Researcher: The target is an anti-sigma factor antagonist from Cytophagales, and the site is a mostly helical patch. The binder is an antibody Fv.

Target: MKITQQSTESTLTLSLDGELDASSSVLLDTELSKPEILNNQKVLIDCRQLNYISSAGLGVFISHLQTFQDAGVKLVFFNMQDKVHNVFEILGLDSLMTIVPSEVEAVAV

Starting design: VH: QITLKESGPTLVKPTQTLTLTCTFSGFSATDGNVAISWIRQPPGKALEWLASILLIDVKNYNPSLKSRLTVTKDTSKNQVVLTMTNMDPVDTATYYCARSDLFYFAYWGQGTLVTVSS VL: DIQMTQSPSSLSTSVGDRVTITCRASQDIDDFLAWYQQKPGKAPKLLIYDADTLESGVASRFSGSGSGTDFTFTISSLQPEDVATYFCQQYYSKVRTFGQGTKLEIK

Predicted starting complex, target first:
């Protein structure tokens, strides 16, 4: 899996390309654990090229939710493929996480 | 070693509320992708999923039974509690608690038979 | 709800035989399927997840295959300790549902 990023003054976008599994989740966890990530108002996760997510991969996002909430940083997912979106829905996490269809909507959050 | 054990009454009268407790050990309650689920099996019939609670306190209920079910957790006691209201003889079943890593049920308690009769 | 239909409902065969059990989903569930073994009076035991992945500690004579709507569970060489009821379970939807089971016996 490859992670690329784009920054604006207050928004960081992480683009995920490939499969998020137990081995690749370390890369994501490293990015989300950086202290400077909390200097953003929003962190956007572009899921257009995310083809698979395992329970271990999903767990990385779950483990960071409280930290982002406590810091007032919005975590927003967008462009999610139906198969990947279904994994979030299976667990009821779509009610806990901010998932929107498009980048325009993600920026507007 | 991961263990789960169901406890609660084995006989309940119609209209009463059933309260079952799942006590678990051998894993950390801080792993956000762990869920504790309640599944029942009427005698001679298929298993039926009732409810799940993620250790981050996200709750999922079987929609056919949602109005009758409540699941809660007490992380300090390593317990998950199921409450099922308005019990009826058709609810007679073995009730299991199980652990999942979000999707399927890898670890099960021994089950407890709950009989609903007057 | 997604219905899971197993075939056959019961099966009697000999030690050493190949056993095949099928499970059909009422809609496409990708590979979001597990297989369980349940002996009388016992809790189910997970054997296979994601249609074809063997759970840790499970004997290699057990295998699974399929995707979409049609799934197959196989015991390559039946052993006496394999007498049990076998269930499939889908987790494609939030409402997990189980097959009615296949009772396996030895002649």
């Amino acid at each position: 899996m490859k992670i690329t990023q784009q920054s604006t003054e207050s928004t960081l976008t992480l683009s995920l390309d490939g499969e998020l599994d137990a081995s690749s989740s370390v890369l994501l966890d490293t990015e989300l654990s950086k202290p400077e990530i909390l200097n953003n108002q929003k962190v956007l996760i572009d899921c257009r090229q995310l083809n698979y997510i395992s329970s271990a991969g999903l767990g990385v996002f779950i483990s960071h939710l409280q930290t982002f909430q406590d810091a007032g940083v919005k975590l927003v997912f967008f462009n999610m493929q139906d198969k990947v979106h279904n994994v979030f829905e299976i667990l009821g996490l779509d009610s806990l996480m901010t998932i929107v269809p498009s980048e325009v909507e993600a920026v507007a959050v | 070693q991961i263990t789960l054990k169901e406890s609660g009454p084995t006989l309940v009268k119609p209209t009463q509320t059933l309260t079952l407790t799942c006590t678990f050990s051998g894993f950390s309650a801080t792993d956000g992708n762990v869920a504790i689920s309640w599944i029942r099996q009427p005698p001679g019939k298929a298993l039926e999923w009732l409810a799940s609670i993620l250790l981050i306190d996200v709750k999922n209920y079987n929609p056919s039974l949602k109005s009758r079910l409540t699941v809660t957790k007490d992380t300090s006691k390593n317990q998950v509690v199921l409450t099922m209201t308005n019990m009826d003889p058709v609810d007679t079943a073995t009730y299991y608690c199980a652990r999942s890593d979000l999707f399927y049920f890898a670890y099960w308690g021994q089950g407890t038979l709950v009989t609903v009769s007057s | 709800d997604i219905q899971m239909t197993q075939s056959p409902s019961s099966l009697s065969t000999s030690v050493g035989d190949r056993v095949t059990i099928t499970c059909r989903a009422s809609q496409d569930i990708d590979d979001f399927l597990a297989w369980y073994q349940q002996k009388p009076g016992k809790a189910p035991k997970l054997l296979i997840y994601d249609a074809d992945t063997l759970e840790s500690g499970v004997a290699s004579r057990f295998s699974g295959s399929g995707s979409g709507t049609d799934f197959t569970f196989t015991i390559s060489s039946l052993q006496p300790e394999d007498v049990a009821t076998y269930f499939c379970q889908q987790y494609y939807s939030k409402v997990r549902t189980f097959g009615q089971g296949t009772k396996l016996e030895i002649k």

Modeller: Every structure and effect on binding here is computed, not measured. Numbering is sequential along each chain. H: and L: mark the binder's heavy and light chains, and target residues have no prefix. Each trial edits the template, the best design so far.

Researcher: The first trial is L:K94M. The lysine grazes Glu89, Ile90 and Gly92.

Modeller: Predicted affinity is lower, and no reliable pose emerges. A positive charge near Glu89 may matter.

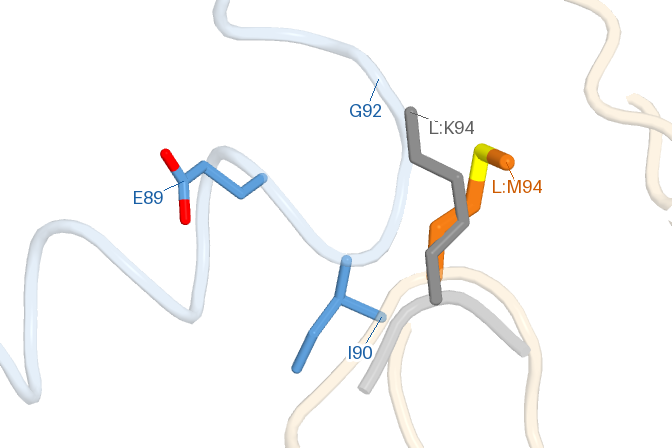
L:K94M beside Glu89, Ile90 and Gly92, with the old side chain gray, the new one orange and target residues blue. In every panel, a dashed line is a polar contact in that particular model; a bond that most other predictions lack is treated as absent in the text.

Researcher: What about H:N60R with L:R96Y? The asparagine hydrogen-bonds to Leu91's backbone, and the arginine brushes Ile90 and Leu91.

Modeller: Predicted affinity is about unchanged, so the template stays. H:Arg60 bonds to Ile90's backbone and packs against Ile90 and Leu91, which L:Tyr96 only skims. H:Asn33 loses its bond to Ser55, so gains and losses may cancel.

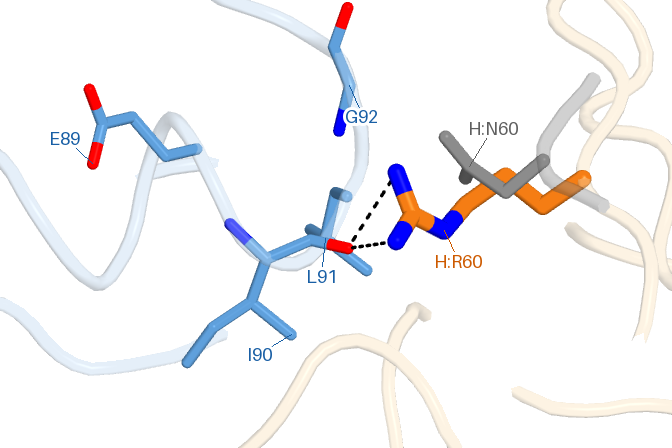
H:N60R beside Glu89, Ile90, Leu91 and Gly92.

Researcher: And H:I56F, H:D101H and L:Y92L? The isoleucine rests on Ile62, the aspartate grazes Ser55, and the tyrosine's backbone bonds to Asn86.

Modeller: The combination is predicted to be damaging. Without a dependable pose, contacts cannot explain why.

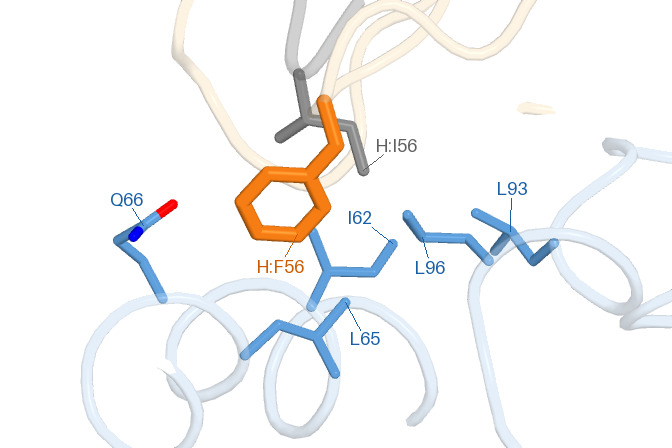
H:I56F overlaid on the earlier pose, near Ile62, Leu93 and Leu96.

Researcher: Take H:A35Q with L:Y91L. The alanine has no stable contact, and the tyrosine just reaches Ile90.

Modeller: Predicted affinity increases, and both edits enter the template. H:Gln35 brushes Leu91, and L:Leu91 packs against Ile90 as L:Phe32 leaves it. Either edit may improve the fit around these nonpolar residues.

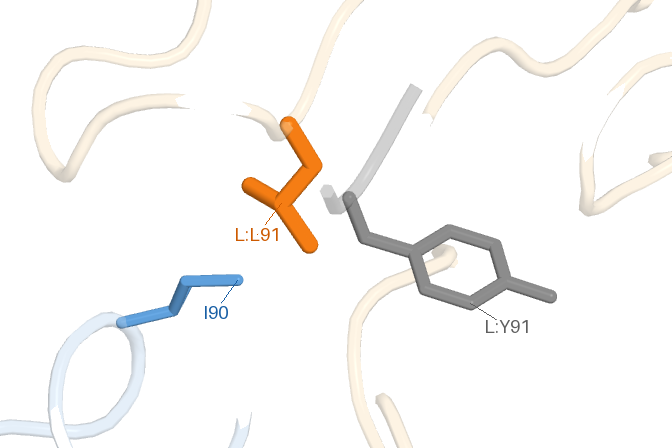
L:Y91L beside Ile90.

Researcher: Next are H:L54Y, H:N60G and H:L102F. H:Leu54 lies against Leu91 and Leu93, H:Asn60 bonds to Leu91's backbone, and H:Leu102 meets Ser55.

Modeller: The predicted loss is large, and the pose is uncertain. Glycine cannot make the side-chain bond, and the rings may crowd the interface.

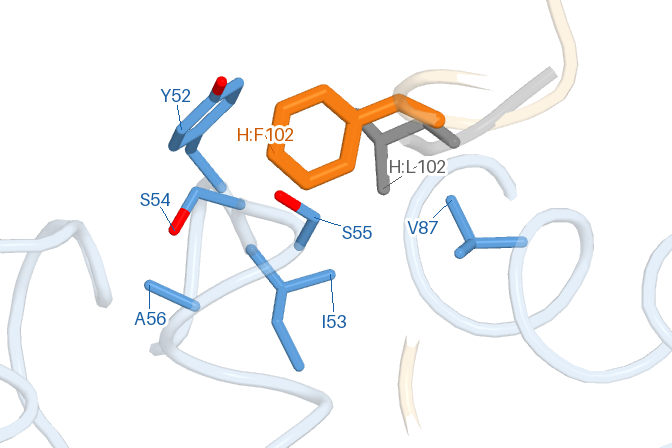
H:L102F overlaid on the earlier pose, near Ser54, Ser55 and Val87.

Researcher: How about H:N33R, L:D31N and the reversal L:L91Y? H:Asn33 hydrogen-bonds to Ser55's backbone and side chain, L:Asp31 grazes Lys83, and L:Leu91 sits against Ile90.

Modeller: They are predicted to be tolerated, without gain, so the template stands. H:Arg33 lies on Gly59, L:Asn31 has no lasting contact, and L:Tyr91 skims Ile90. The contacts don't explain why losing the Ser55 bonds costs so little.

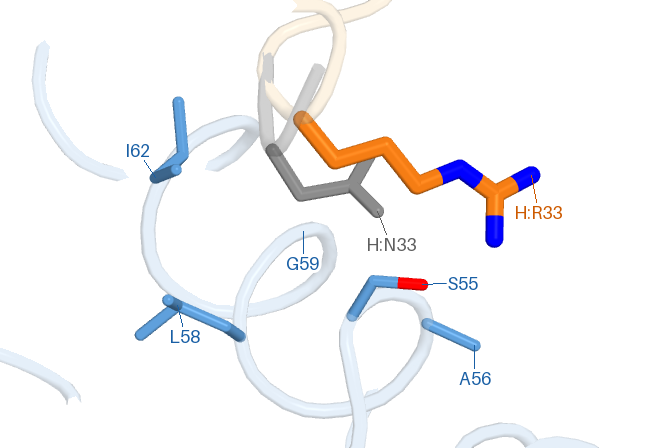
H:N33R near Ser55, Leu58 and Gly59.

Researcher: Consider H:N33G, H:D101R and L:Y92F. The asparagine bonds to Ser55, the aspartate brushes it, and the tyrosine now only grazes Asn86.

Modeller: This design is less likely to bind, by the model, and cannot be placed reliably. A more flexible loop or the reversed charge could contribute.

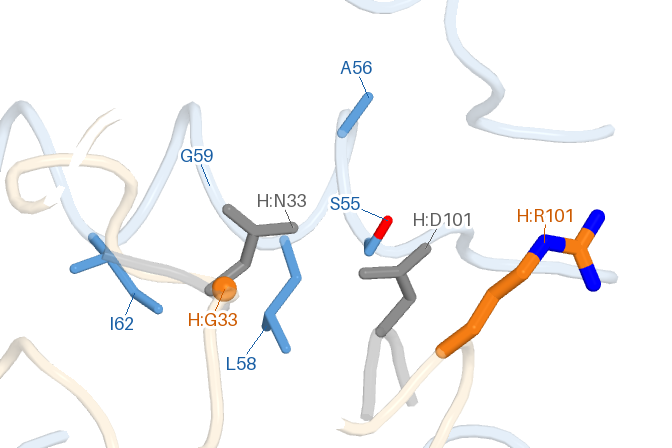
H:N33G and H:D101R overlaid on the earlier pose, near Ser55 and Leu58.

Researcher: What does H:L54W do alone, replacing the leucine against Leu91 and Leu93?

Modeller: Predicted affinity decreases. Tryptophan keeps both contacts, reaches Leu96 and bonds to Leu91's backbone, but H:Val58 loses Gly92. The ring may unsettle neighboring packing despite its added contacts.

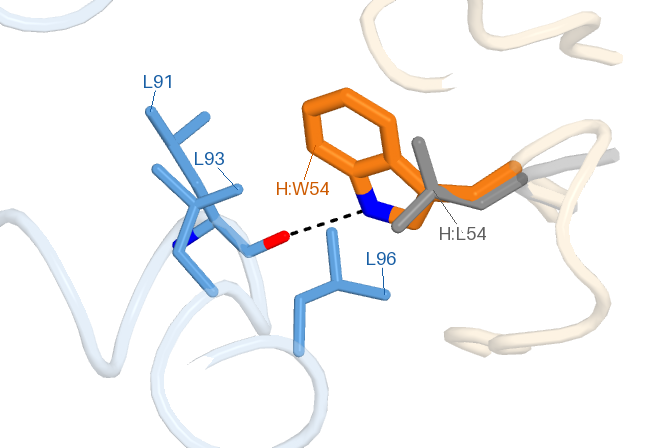
H:L54W near Leu91, Leu93 and Leu96, with the old binder overlaid on the new pose.

Researcher: And H:L54F at that same leucine, with L:D31L at the aspartate grazing Lys83?

Modeller: That gives a predicted loss. H:Phe54 keeps the leucine's partners, while L:Leu31 has no stable contact. The patch may prefer a branched side chain to a ring, or the lost charge may matter.

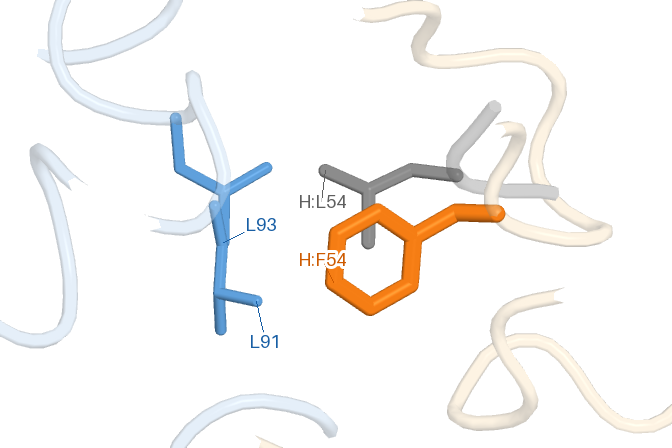
H:L54F beside Leu91 and Leu93.

Researcher: Now H:N33D, H:N60G and H:L102F. The asparagines bond to Ser55 and Leu91 respectively, and the leucine rests on Ser55.

Modeller: Predicted affinity is lower, with no trustworthy pose. Removing H:Asn60's bond or burying a charge could be costly, but no edit is isolated.

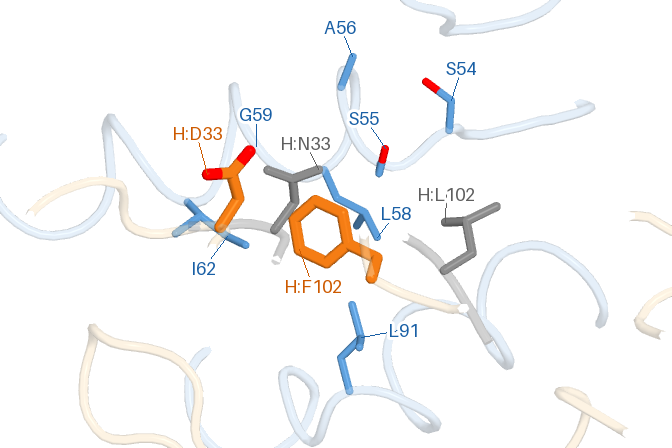
H:L102F and H:N33D near Ser55, Leu58 and Leu91.

Researcher: What about H:N33V alone, replacing the asparagine bonded to Ser55?

Modeller: Predicted affinity is higher, and the edit joins the template. Valine packs against Ser55 and Leu58. Nonpolar contact here probably outweighs hydrogen bonds, which must compete with water.

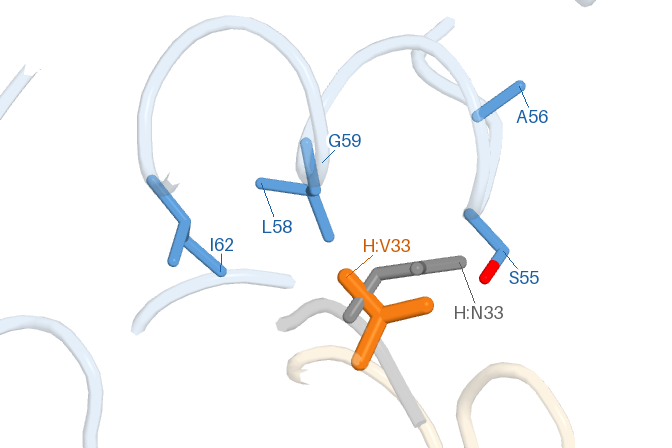
H:N33V near Ser55, Leu58 and Gly59.

Researcher: Then H:V33Y with L:D31Y? The valine touches Ser55 and Leu58, and in this template the aspartate forms a salt bridge with Lys83.

Modeller: The pair is predicted to be damaging. H:Tyr33 rests on Gly59, and L:Tyr31 skims Tyr52 and Lys83. Losing either the Leu58 packing or the salt bridge could explain it.

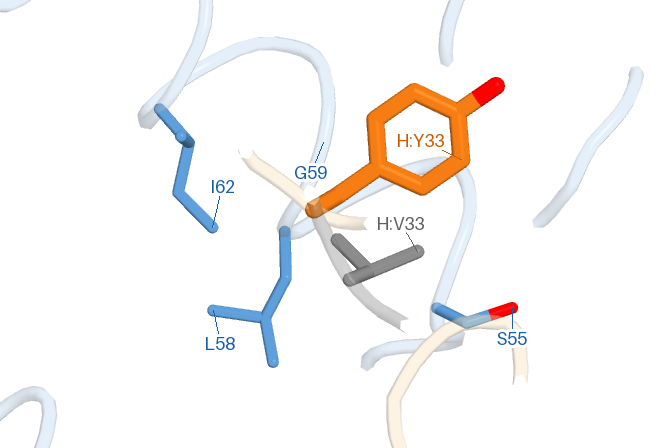
H:V33Y near Ser55, Leu58 and Gly59.

Researcher: How do L:F32R and L:R96L fare? The phenylalanine lies against Lys83 and Asn86, and the arginine bonds to Ile90's backbone.

Modeller: Predicted affinity holds roughly level, and neither edit is kept. L:Arg32 bonds to Asn86 and Lys83's backbone, while L:Leu96 makes no regular contact. The new bonds may offset the lost one.

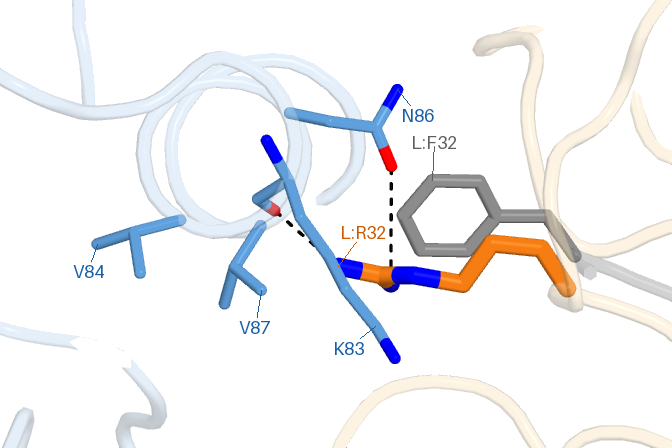
L:F32R near Lys83, Asn86 and Val87.

Researcher: Take H:L54Y, H:F103W and L:D31A. The leucine meets Leu91 and Leu93, the phenylalanine covers Val87 and Ile90, and the aspartate pairs with Lys83.

Modeller: Predicted affinity decreases sharply, and no pose is convincing. Larger rings may fit poorly, and alanine cannot form the salt bridge.

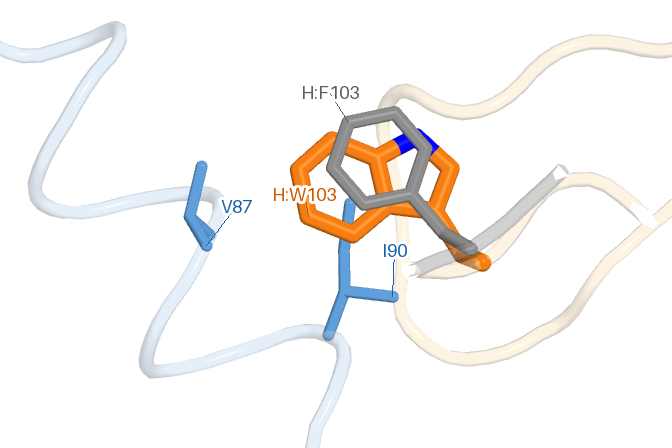
H:F103W overlaid on the earlier pose, beside Val87 and Ile90.

Researcher: And L:D31N, L:F32Y and L:K94Q? The aspartate pairs with Lys83, the phenylalanine touches Lys83 and Asn86, and the lysine rests on Glu89.

Modeller: Together they bring a predicted loss. L:Gln94 bonds to Glu89's backbone and meets Ile90, but L:Asn31 loses the bridge and L:Tyr32 only brushes its partners. Removing complementary charges may be the cost.

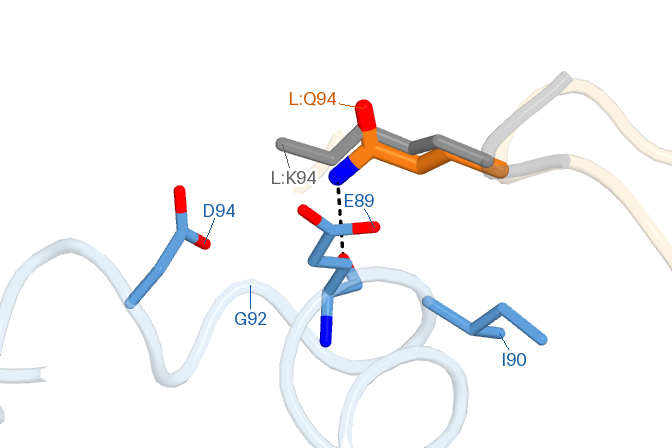
L:K94Q near Glu89, Ile90 and Asp94.

Researcher: What of H:A106D, L:V95P and L:R96Q? Only the arginine has a steady contact, its bond to Ile90's backbone.

Modeller: The predicted gain is large, and all three enter the template. L:Gln96 packs against Ile90, while the other two still lack stable contacts. Elsewhere, H:Asp101 bonds to Ser55 and L:Tyr92 settles against Asn86. Better loop positioning, perhaps through proline's rigidity, is plausible, but no single edit can take the credit.

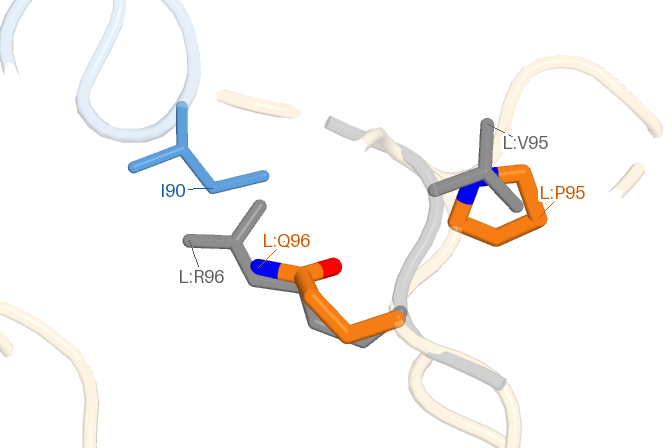
L:R96Q and L:V95P with Ile90.

Researcher: And L:K94V? The lysine now lies against Ile90.

Modeller: Predicted affinity is much lower. Valine still meets Ile90, while H:Asn60's bond shifts from Leu91's backbone to Ile90's. Methionine, glutamine and valine all remove the positive charge, which may be the common cause, although no salt bridge appears here.

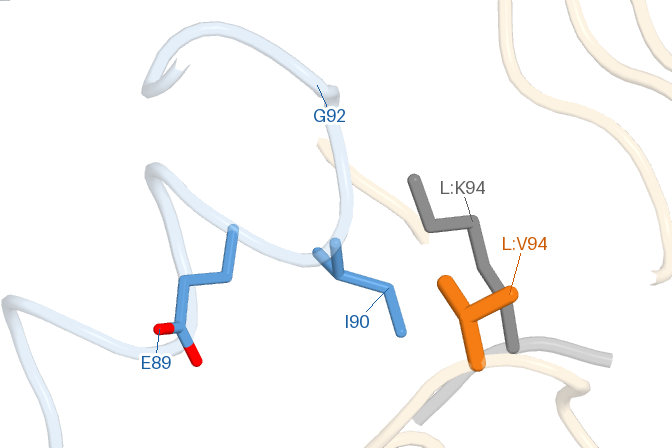
L:K94V beside Glu89, Ile90 and Gly92.

Researcher: Which design is best overall?

Modeller: The one carrying H:N33V, H:A35Q, H:A106D, L:Y91L, L:V95P and L:R96Q. Its predicted affinity is far higher than the starting design's, and its interface is modelled with confidence.

Final design: VH: QITLKESGPTLVKPTQTLTLTCTFSGFSATDGVVQISWIRQPPGKALEWLASILLIDVKNYNPSLKSRLTVTKDTSKNQVVLTMTNMDPVDTATYYCARSDLFYFDYWGQGTLVTVSS VL: DIQMTQSPSSLSTSVGDRVTITCRASQDIDDFLAWYQQKPGKAPKLLIYDADTLESGVASRFSGSGSGTDFTFTISSLQPEDVATYFCQQLYSKPQTFGQGTKLEIK

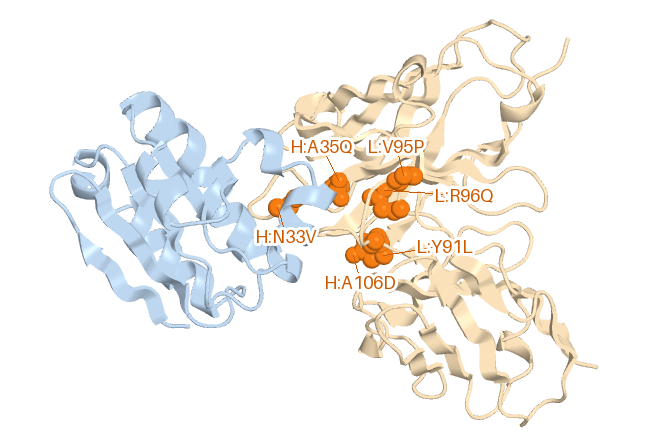
The final complex, with the target pale blue, the binder pale orange and side chains changed from the start as orange spheres.

Researcher: So what does this target want from a binder?

Modeller: The predictions favor branched nonpolar side chains over its hydrophobic patch: H:Val33 on Leu58 and Leu91, H:Leu54 on Leu93, H:Ile56 on Ile62 and H:Val58 on Leu96. Alongside them, H:Phe103 covers Val87 and Ile90.

Around that core, they favor hydrogen bonds from H:Asn60 to Leu91's backbone and from H:Asp101 to Ser55, an acidic L:Asp31 facing Lys83, and L:Lys94 beside Ile90. H:Gln35 and L:Leu91 are supported only as a pair, and H:Asp106, L:Pro95 and L:Gln96 only as a set.

They disfavor aromatic rings in place of H:Leu54 and uncharged replacements for L:Lys94, even when the new side chain keeps or adds contacts.